# Mutating a minibinder against a Paenibacillus DUF2513 protein

The surface this binder covers centres on an exposed β-strand of the target, a DUF2513 domain-containing protein from Paenibacillus. Around that strand lie a helix, an acidic stretch and a neighbouring patch of strands and loops. The binder, a 92-residue miniprotein, lays a short strand of its own along the target's and rests its helices nearby.

Target sequence: MKRDMELVIRILKVIEEYYTSRSFSLGLEDEGYEDVIVQYHLRIMTEAGLIIIDDVSTLADGKYYINGMTWYGHDFLDSARNEKVLTAAKEKAESKGFDFKSLPIDIIKELLTEGVKNLLECNVTK

Starting binder: GSPRIVSLQDYFERLLELAPLLGGVSPEIQREMREVWARRDEPGSNRAMAEVIVKALKAMSEEDAEIVARFFERRGLEAYRRHFLRQWRAVQ

Folding the sequences together gives this model.
């Protein structure tokens, strides 16, 4: 299965909207994502440190329960959904001959962070 | 489309609420569900809930499963109804 960064962002948005303090299971079949694809992404997003899951998948139907988003996941989502930030990060990668979405996730996050700082003209020494 | 969301705690609470009407779910399983519910805010509670849900699901007859499915249907809780039926079928 290939990593789909659009699905990653969609899952983060769903968690932001629906998570309060209780674990939940997630289906995106009505949006055209097969459940096996969604469950795969939940696992690798957990490995990347974006979200927290309760791995109770072996107890019944093989679905993960989402138990929230990490601070890193929030920062990633907030920077990635800003069109100006995302465009700046993509252009930086392309200027050096890279496909942005195929970069290691830590590098994607660094480029997004740089885009935020440049747009805000942030003084990061504080 | 809309995402299909099933809260573990809400799902557990509804199954616990229904359990006295489900002939296959023994008083012992009902007691276990109540004990887990009482500790729902403690660490490890999500796994404990999932484990006792499996016990309850395995105990439910087709008649019991129909009662649960109809409960969710009458309340317009389609995501919960689908989640329940998938789980019940998986453990039969």
């Amino acid at each position: 299965m290939k990593r789909d960064m659009e699905l990653v962002i969609r899952i983060l948005k769903v968690i932001e909207e629906y998570y309060t303090s209780r674990s939940f299971s997630l289906g995106l079949e009505d949006e055209g994502y097969e459940d096996v694809i969604v469950q795969y992404h939940l696992r690798i997003m957990t490995e990347a440190g974006l979200i927290i899951i309760d791995d109770v998948s072996t107890l019944a139907d093989g679905k993960y329960y989402i138990n929230g988003m990490t601070w890193y996941g929030h920062d990633f989502l907030d920077s990635a959904r800003n069109e100006k930030v995302l465009t700046a990060a993509k252009e930086k990668a392309e200027s050096k001959g890279f496909d942005f979405k195929s970069l290691p996730i830590d590098i994607i996050k660094e480029l997004l962070t740089e885009g935020v700082k440049n747009l805000l003209e942030c003084n990061v020494t504080k | 489309g809309s995402p299909r969301i099933v809260s573990l705690q809400d799902y557990f609470e509804r199954l616990l609420e229904l359990a006295p009407l489900l002939g296959g779910v023994s008083p012992e399983i009902q007691r276990e569900m109540r004990e887990v519910w009482a500790r729902r805010d403690e660490p490890g509670s999500n796994r404990a809930m999932a484990e006792v849900i499996v016990k309850a699901l395995k105990a439910m007859s087709e008649e019991d499963a129909e009662i649960v499915a109809r409960f969710f249907e009458r309340r317009g809780l389609e995501a919960y109804r689908r989640h329940f039926l998938r789980q019940w079928r998986a453990v039969q």

All structures and binding effects here are computed rather than measured. Each candidate mutates the baseline, the best binder so far, and is compared with it.

1. Q: Does Y11V impair binding to the target? A: No, predicted binding is left intact, and the baseline stays. Tyr11, in the binder's first helix, only grazes the target's Tyr65, and valine makes no lasting contact. There seems to be little here to lose.

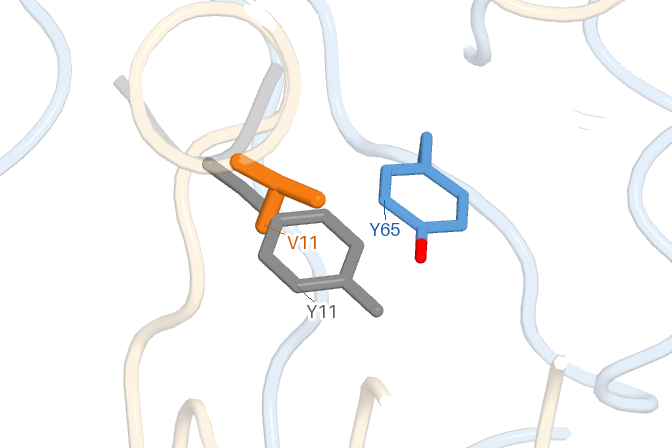
Y11V beside the target's Tyr65, with the old side chain gray, the new one orange and target residues blue. Here and below, any dashes link polar atoms that lie close in one sampled model; the text follows the consensus of the predictions, so the two can differ.

2. Q: Does P3L/L8Q undermine what the baseline does well? A: Yes, modelled binding weakens, so both are dropped. In the binder's opening loop, Leu3 covers the target's Val14 and Tyr18 as proline does. Binder Gln8 trades leucine's packing against the target's Ser23 for a hydrogen bond. Lost proline rigidity or the added polarity could be responsible.

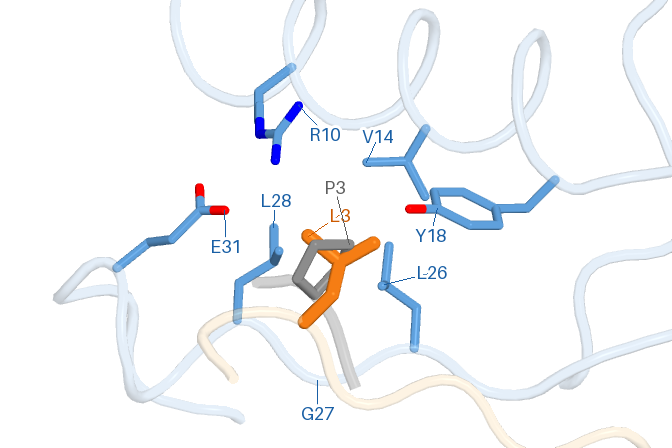
P3L among the target's Val14, Tyr18 and Leu26.

3. Q: Should the L8M variant bind worse than the baseline? A: No, it should bind about the same, and leucine stays. At the start of the binder's first helix, Met8 stops packing against the target's Ser23 but keeps the backbone hydrogen bond to it and still touches the target's Tyr65. That apparently suffices.

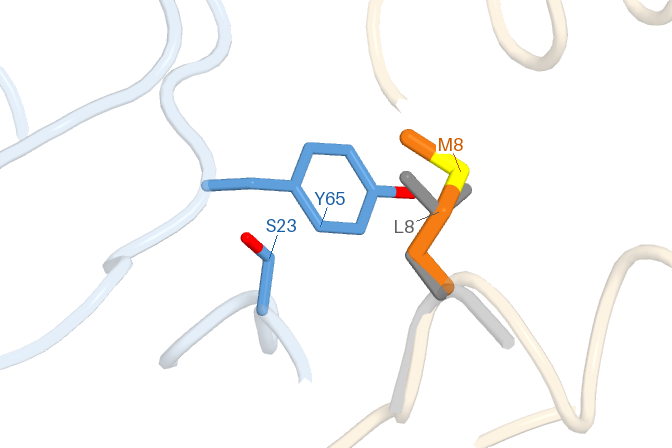
L8M with the target's Ser23 and Tyr65.

4. Q: What is the predicted effect of E51Q on binding? A: Neutral, so it is not adopted. Glu51, in the binder's third helix, just brushes the target's Leu59, and glutamine has no stable partner. Removing this charge does little by itself.

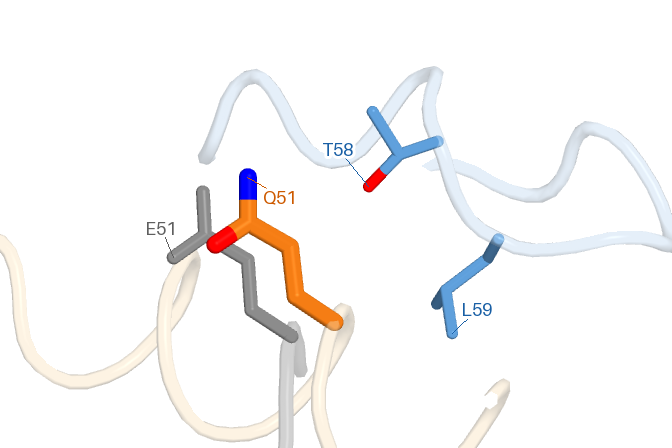
E51Q near the target's Thr58 and Leu59.

5. Q: Is P3E harmful or helpful to the complex? A: Harmful, by prediction, and it is discarded. The binder's Pro3 lies against the target's Val14 and Tyr18, whereas glutamate loses both contacts and the neighbouring binder Arg4 shifts. A charge probably suits this hydrophobic patch poorly.

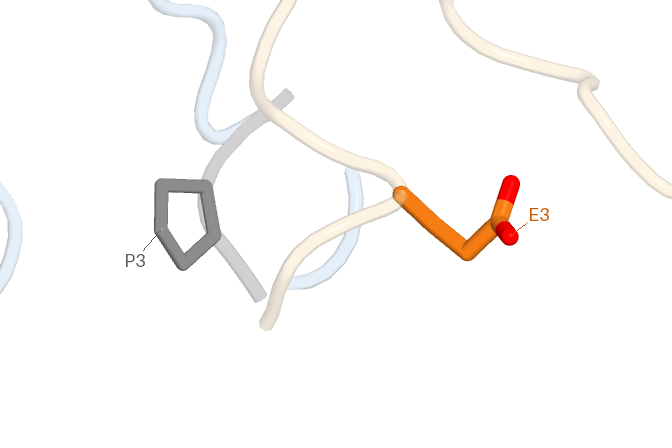
P3E, with the old binder laid onto the new pose and no target residue close enough to draw.

6. Q: Does N46Q/A50V impair binding? A: No, computed binding holds level, and the baseline is unchanged. In the binder's third helix, Gln46 keeps asparagine's hydrogen bond to the target's Ser23 but loses the one to Asp54. Binder Val50 adds the target's Tyr65 to alanine's contact with Val56. The effects may cancel, or both may be small.

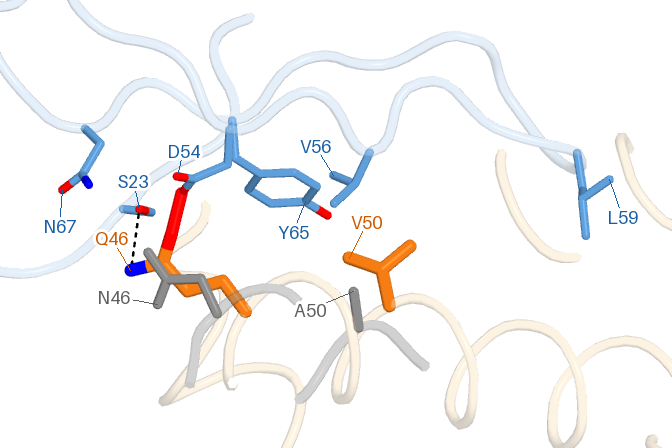
N46Q/A50V with the target's Ser23, Asp54, Val56 and Tyr65.

7. Q: Does V6N undermine the baseline? A: Yes, predicted binding falls sharply, so valine stays. Both residues bond to the target's Ser25 through the backbone, and the contacts hardly explain so large a drop. One possibility is that β-branched valine holds the binder's strand in shape, while asparagine is a poor strand former.

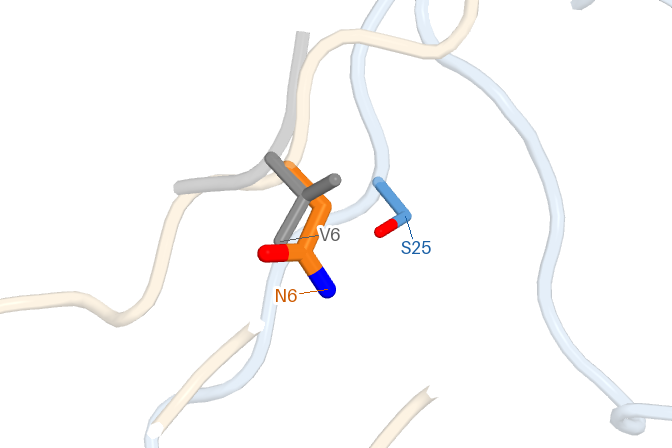
V6N beside the target's Ser25.

8. Q: Should the D41E/A50H variant bind worse than the baseline? A: No, it should bind better, and it becomes the baseline. Glu41, in a binder loop, keeps aspartate's salt bridge to the target's Arg22. Binder His50 reaches beyond the target's Val56 to Lys63. Elsewhere, the binder's Arg4 and Arg82 gain salt bridges to the target's Asp35 and Glu29, respectively. The gain cannot be assigned to either mutation alone.

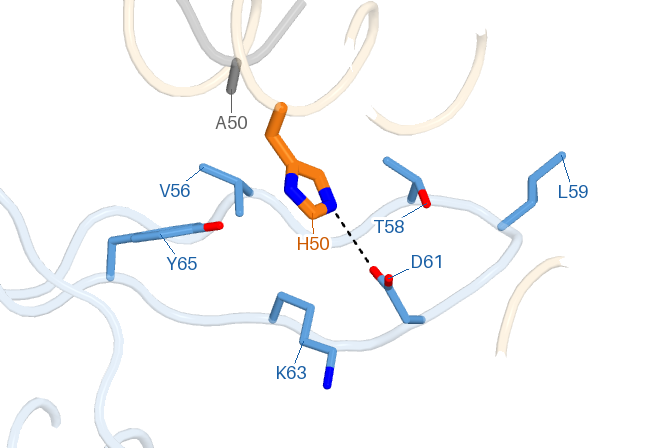
A50H among the target's Val56, Lys63 and Tyr65.

9. Q: How is E51H expected to affect binding? A: Positively, and it is carried forward. Neither residue at binder position 51 holds a steady target contact, though the binder's Arg86 switches its salt bridge from the target's Glu29 to Asp35. The contacts leave the gain unexplained, and since glutamine was neutral here, charge removal alone is an unlikely cause.

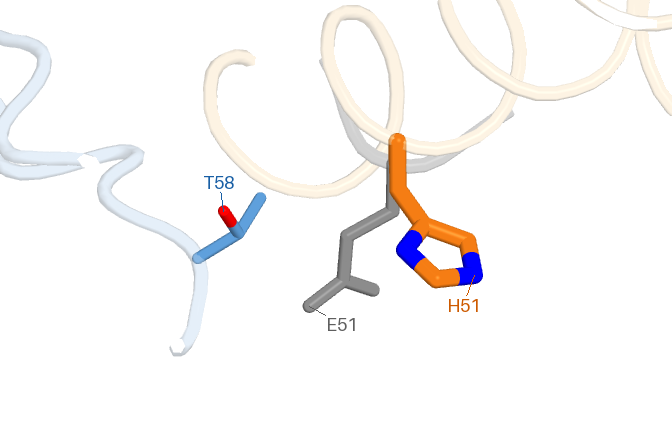
E51H near the target's Thr58.

10. Q: Is R4S harmful or helpful? A: Harmful in the prediction, so arginine stays. On the binder's strand, Arg4 forms salt bridges with the target's Glu29 and Asp35. Serine keeps the backbone hydrogen bond to the target's Gly27 but loses both bridges, suggesting that this acidic stretch favors a long, positive side chain.

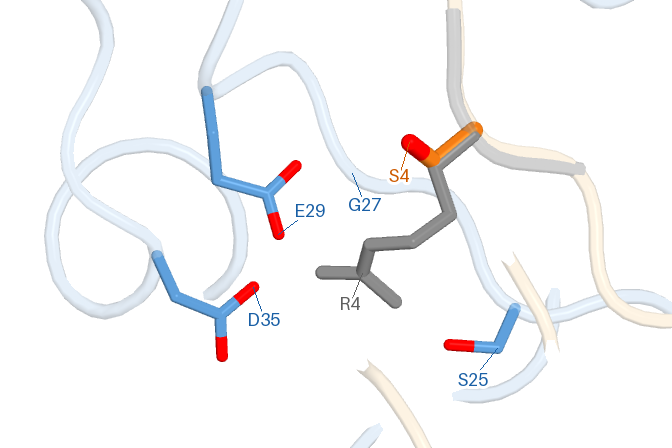
R4S with the target's Gly27, Glu29 and Asp35.

11. Q: Does S7Y impair binding? A: No, it improves predicted binding and joins the baseline. Ser7, on the binder's strand, only skims the target. Tyrosine lies against the target's Arg22 and Phe24 and hydrogen-bonds to the backbone of its Tyr18. The ring and hydroxyl seem to use a surface that serine is too short to cover.

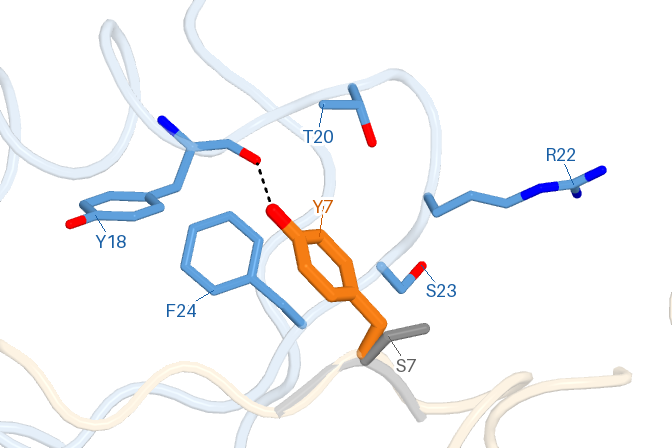
S7Y with the target's Tyr18, Arg22 and Phe24.

12. Q: Does R86E/Q87E undermine the baseline? A: No, it is predicted to keep pace, and is not adopted. Both original residues, in the binder's fifth helix, have only glancing contacts in this baseline. Binder Glu86 finds no steady partner, while Glu87 gains a salt bridge to the target's Lys63. An extra bridge need not bring a net gain.

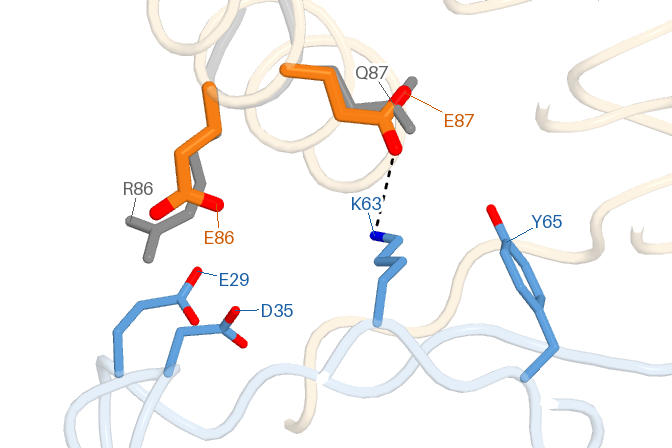
R86E/Q87E near the target's Glu29, Asp35, Lys63 and Tyr65.

13. Q: Should the H50F variant bind worse than the baseline? A: Yes, it is expected to, so histidine stays. The binder's His50 rests on the target's Val56 and Tyr65, and phenylalanine touches both plus Leu59. The contacts do not account for the loss, although the larger, nonpolar ring may fit less comfortably.

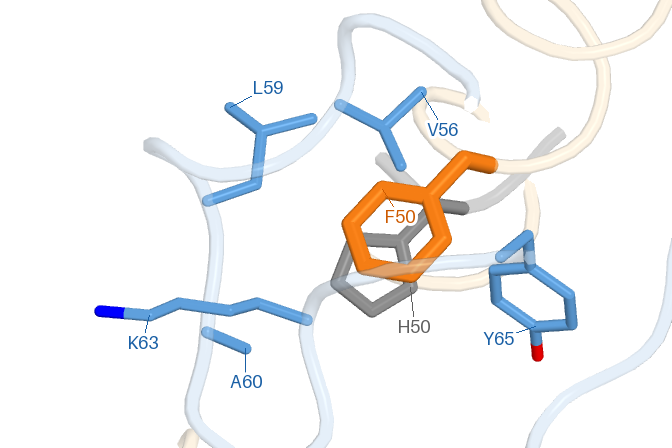
H50F with the target's Val56, Leu59 and Tyr65.

14. Q: What is the modelled effect of I5H on binding? A: Negative, and strongly so; it is dropped. Ile5, on the binder's strand, nestles against the target's Tyr18 and Phe24. Histidine touches the same rings, but a flat, polar side chain probably fills the space poorly. The binder's Glu41 also loses its bridge to the target's Arg22.

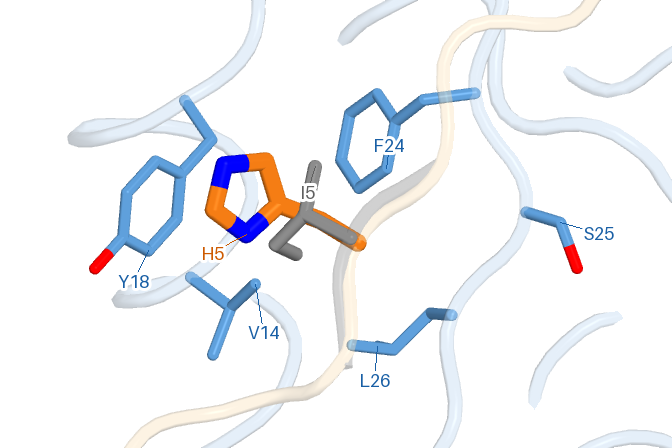
I5H against the target's Tyr18 and Phe24.

15. Q: Is R4L/I5M harmful or helpful? A: Harmful to computed binding, and neither is kept. Binder Leu4 cannot make arginine's salt bridges to the target's Glu29 and Asp35, while binder Met5 still meets the target's Tyr18 and Phe24. The lost charge fits the R4S result, but methionine may share the blame.

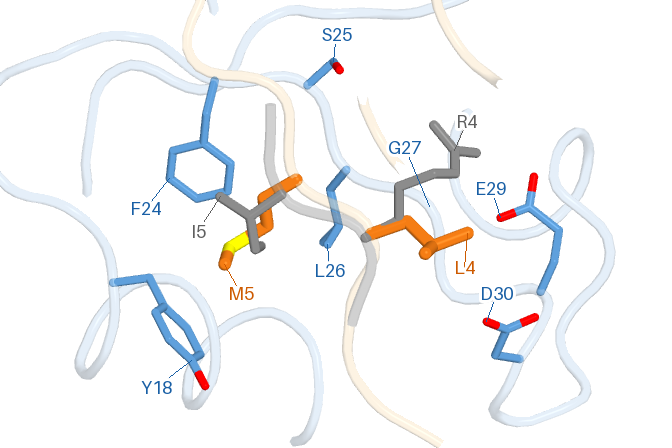
R4L/I5M with the target's Tyr18, Phe24, Glu29 and Asp30.

16. Q: Does R4K impair binding? A: No, predicted binding is preserved, though the baseline keeps arginine. The binder's Lys4 pairs with the target's Asp30 in place of Glu29 and Asp35. Positive charge appears to matter more than which acid receives it.

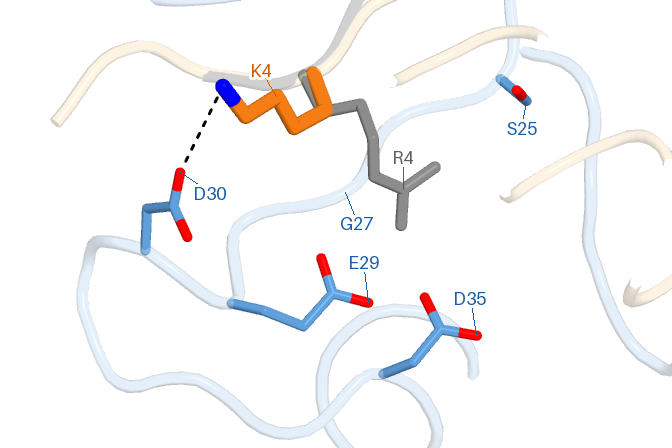
R4K among the target's Glu29, Asp30 and Asp35.

17. Q: Does I5L undermine the baseline? A: Yes, it is predicted to bind worse and is set aside. The binder's Leu5 touches the target's Tyr18 and Phe24 just as isoleucine does. The two are equally large and similarly hydrophobic, so isoleucine's β-branched shape, also absent from histidine and methionine, is the likely difference.

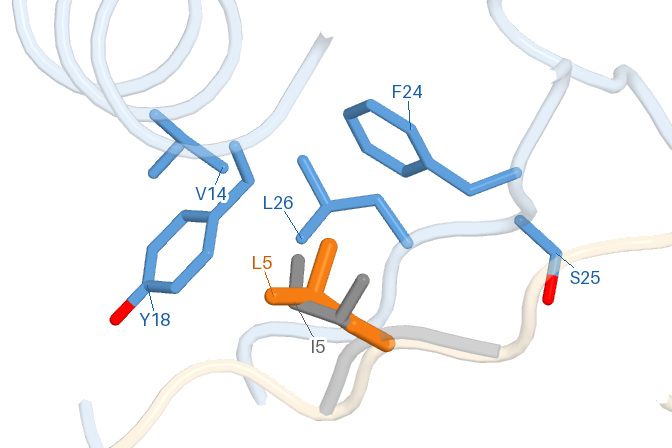
I5L against the target's Tyr18 and Phe24.

18. Q: Should the P3D variant bind worse than the baseline? A: Yes, it should bind far worse, so proline stays. The binder's Asp3 leaves the target's Val14 and Tyr18 and only grazes its Asp30. Binder Arg4 also loses its bridge to the target's Glu29 and shifts toward Glu31 and the like-charged Arg10. As with glutamate, an acid seems to dislodge this end of the binder.

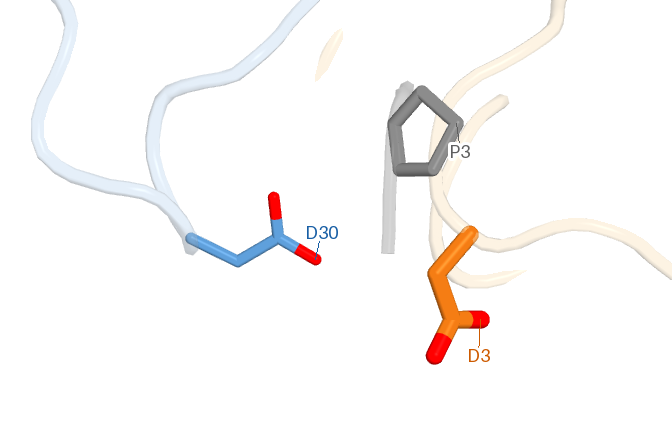
P3D near the target's Asp30, with the old binder laid onto the new pose.

19. Q: What is the predicted effect of H51M/R82K? A: Neutral, and the baseline stands. The binder's Met51 loses histidine's faint touch on the target's Val56. In the binder's fifth helix, Lys82 keeps arginine's salt bridge to the target's Asp30 but not to Glu29. Retaining the charge may be enough.

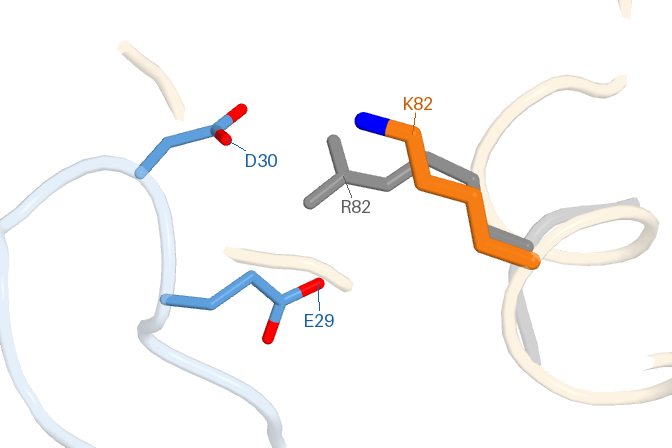
R82K with the target's Glu29 and Asp30.

The best design is candidate 11, carrying S7Y/D41E/A50H/E51H. It is predicted to bind far better than the starting binder, with a confidently modelled interface.

Final binder: GSPRIVYLQDYFERLLELAPLLGGVSPEIQREMREVWARREEPGSNRAMHHVIVKALKAMSEEDAEIVARFFERRGLEAYRRHFLRQWRAVQ

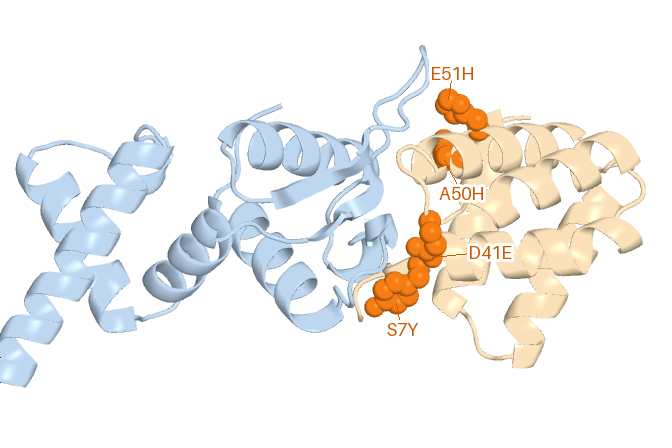
The final complex, with the target pale blue, the binder pale orange and the side chains that differ from the start as orange spheres.

What does this target want? The predictions favor a binder strand paired by backbone hydrogen bonds with the target's Ser23, Ser25 and Gly27. At this end of the binder, they favor Pro3 against the target's Val14 and Tyr18, arginine or lysine at 4 facing the acidic stretch, β-branched Ile5 and Val6, and Tyr7 against the target's Arg22 and Phe24. Binder position 8 accepts leucine or methionine.

Farther along, the favored binder has an acid at 41 for the target's Arg22, histidines at 50 and 51, and a positive residue at 82 near the target's Glu29 and Asp30, though the support for 41 and 82 comes only from paired mutations. The predictions argue against acids at binder position 3, loss of charge at 4, histidine or even leucine at 5, asparagine at 6 and phenylalanine at 50.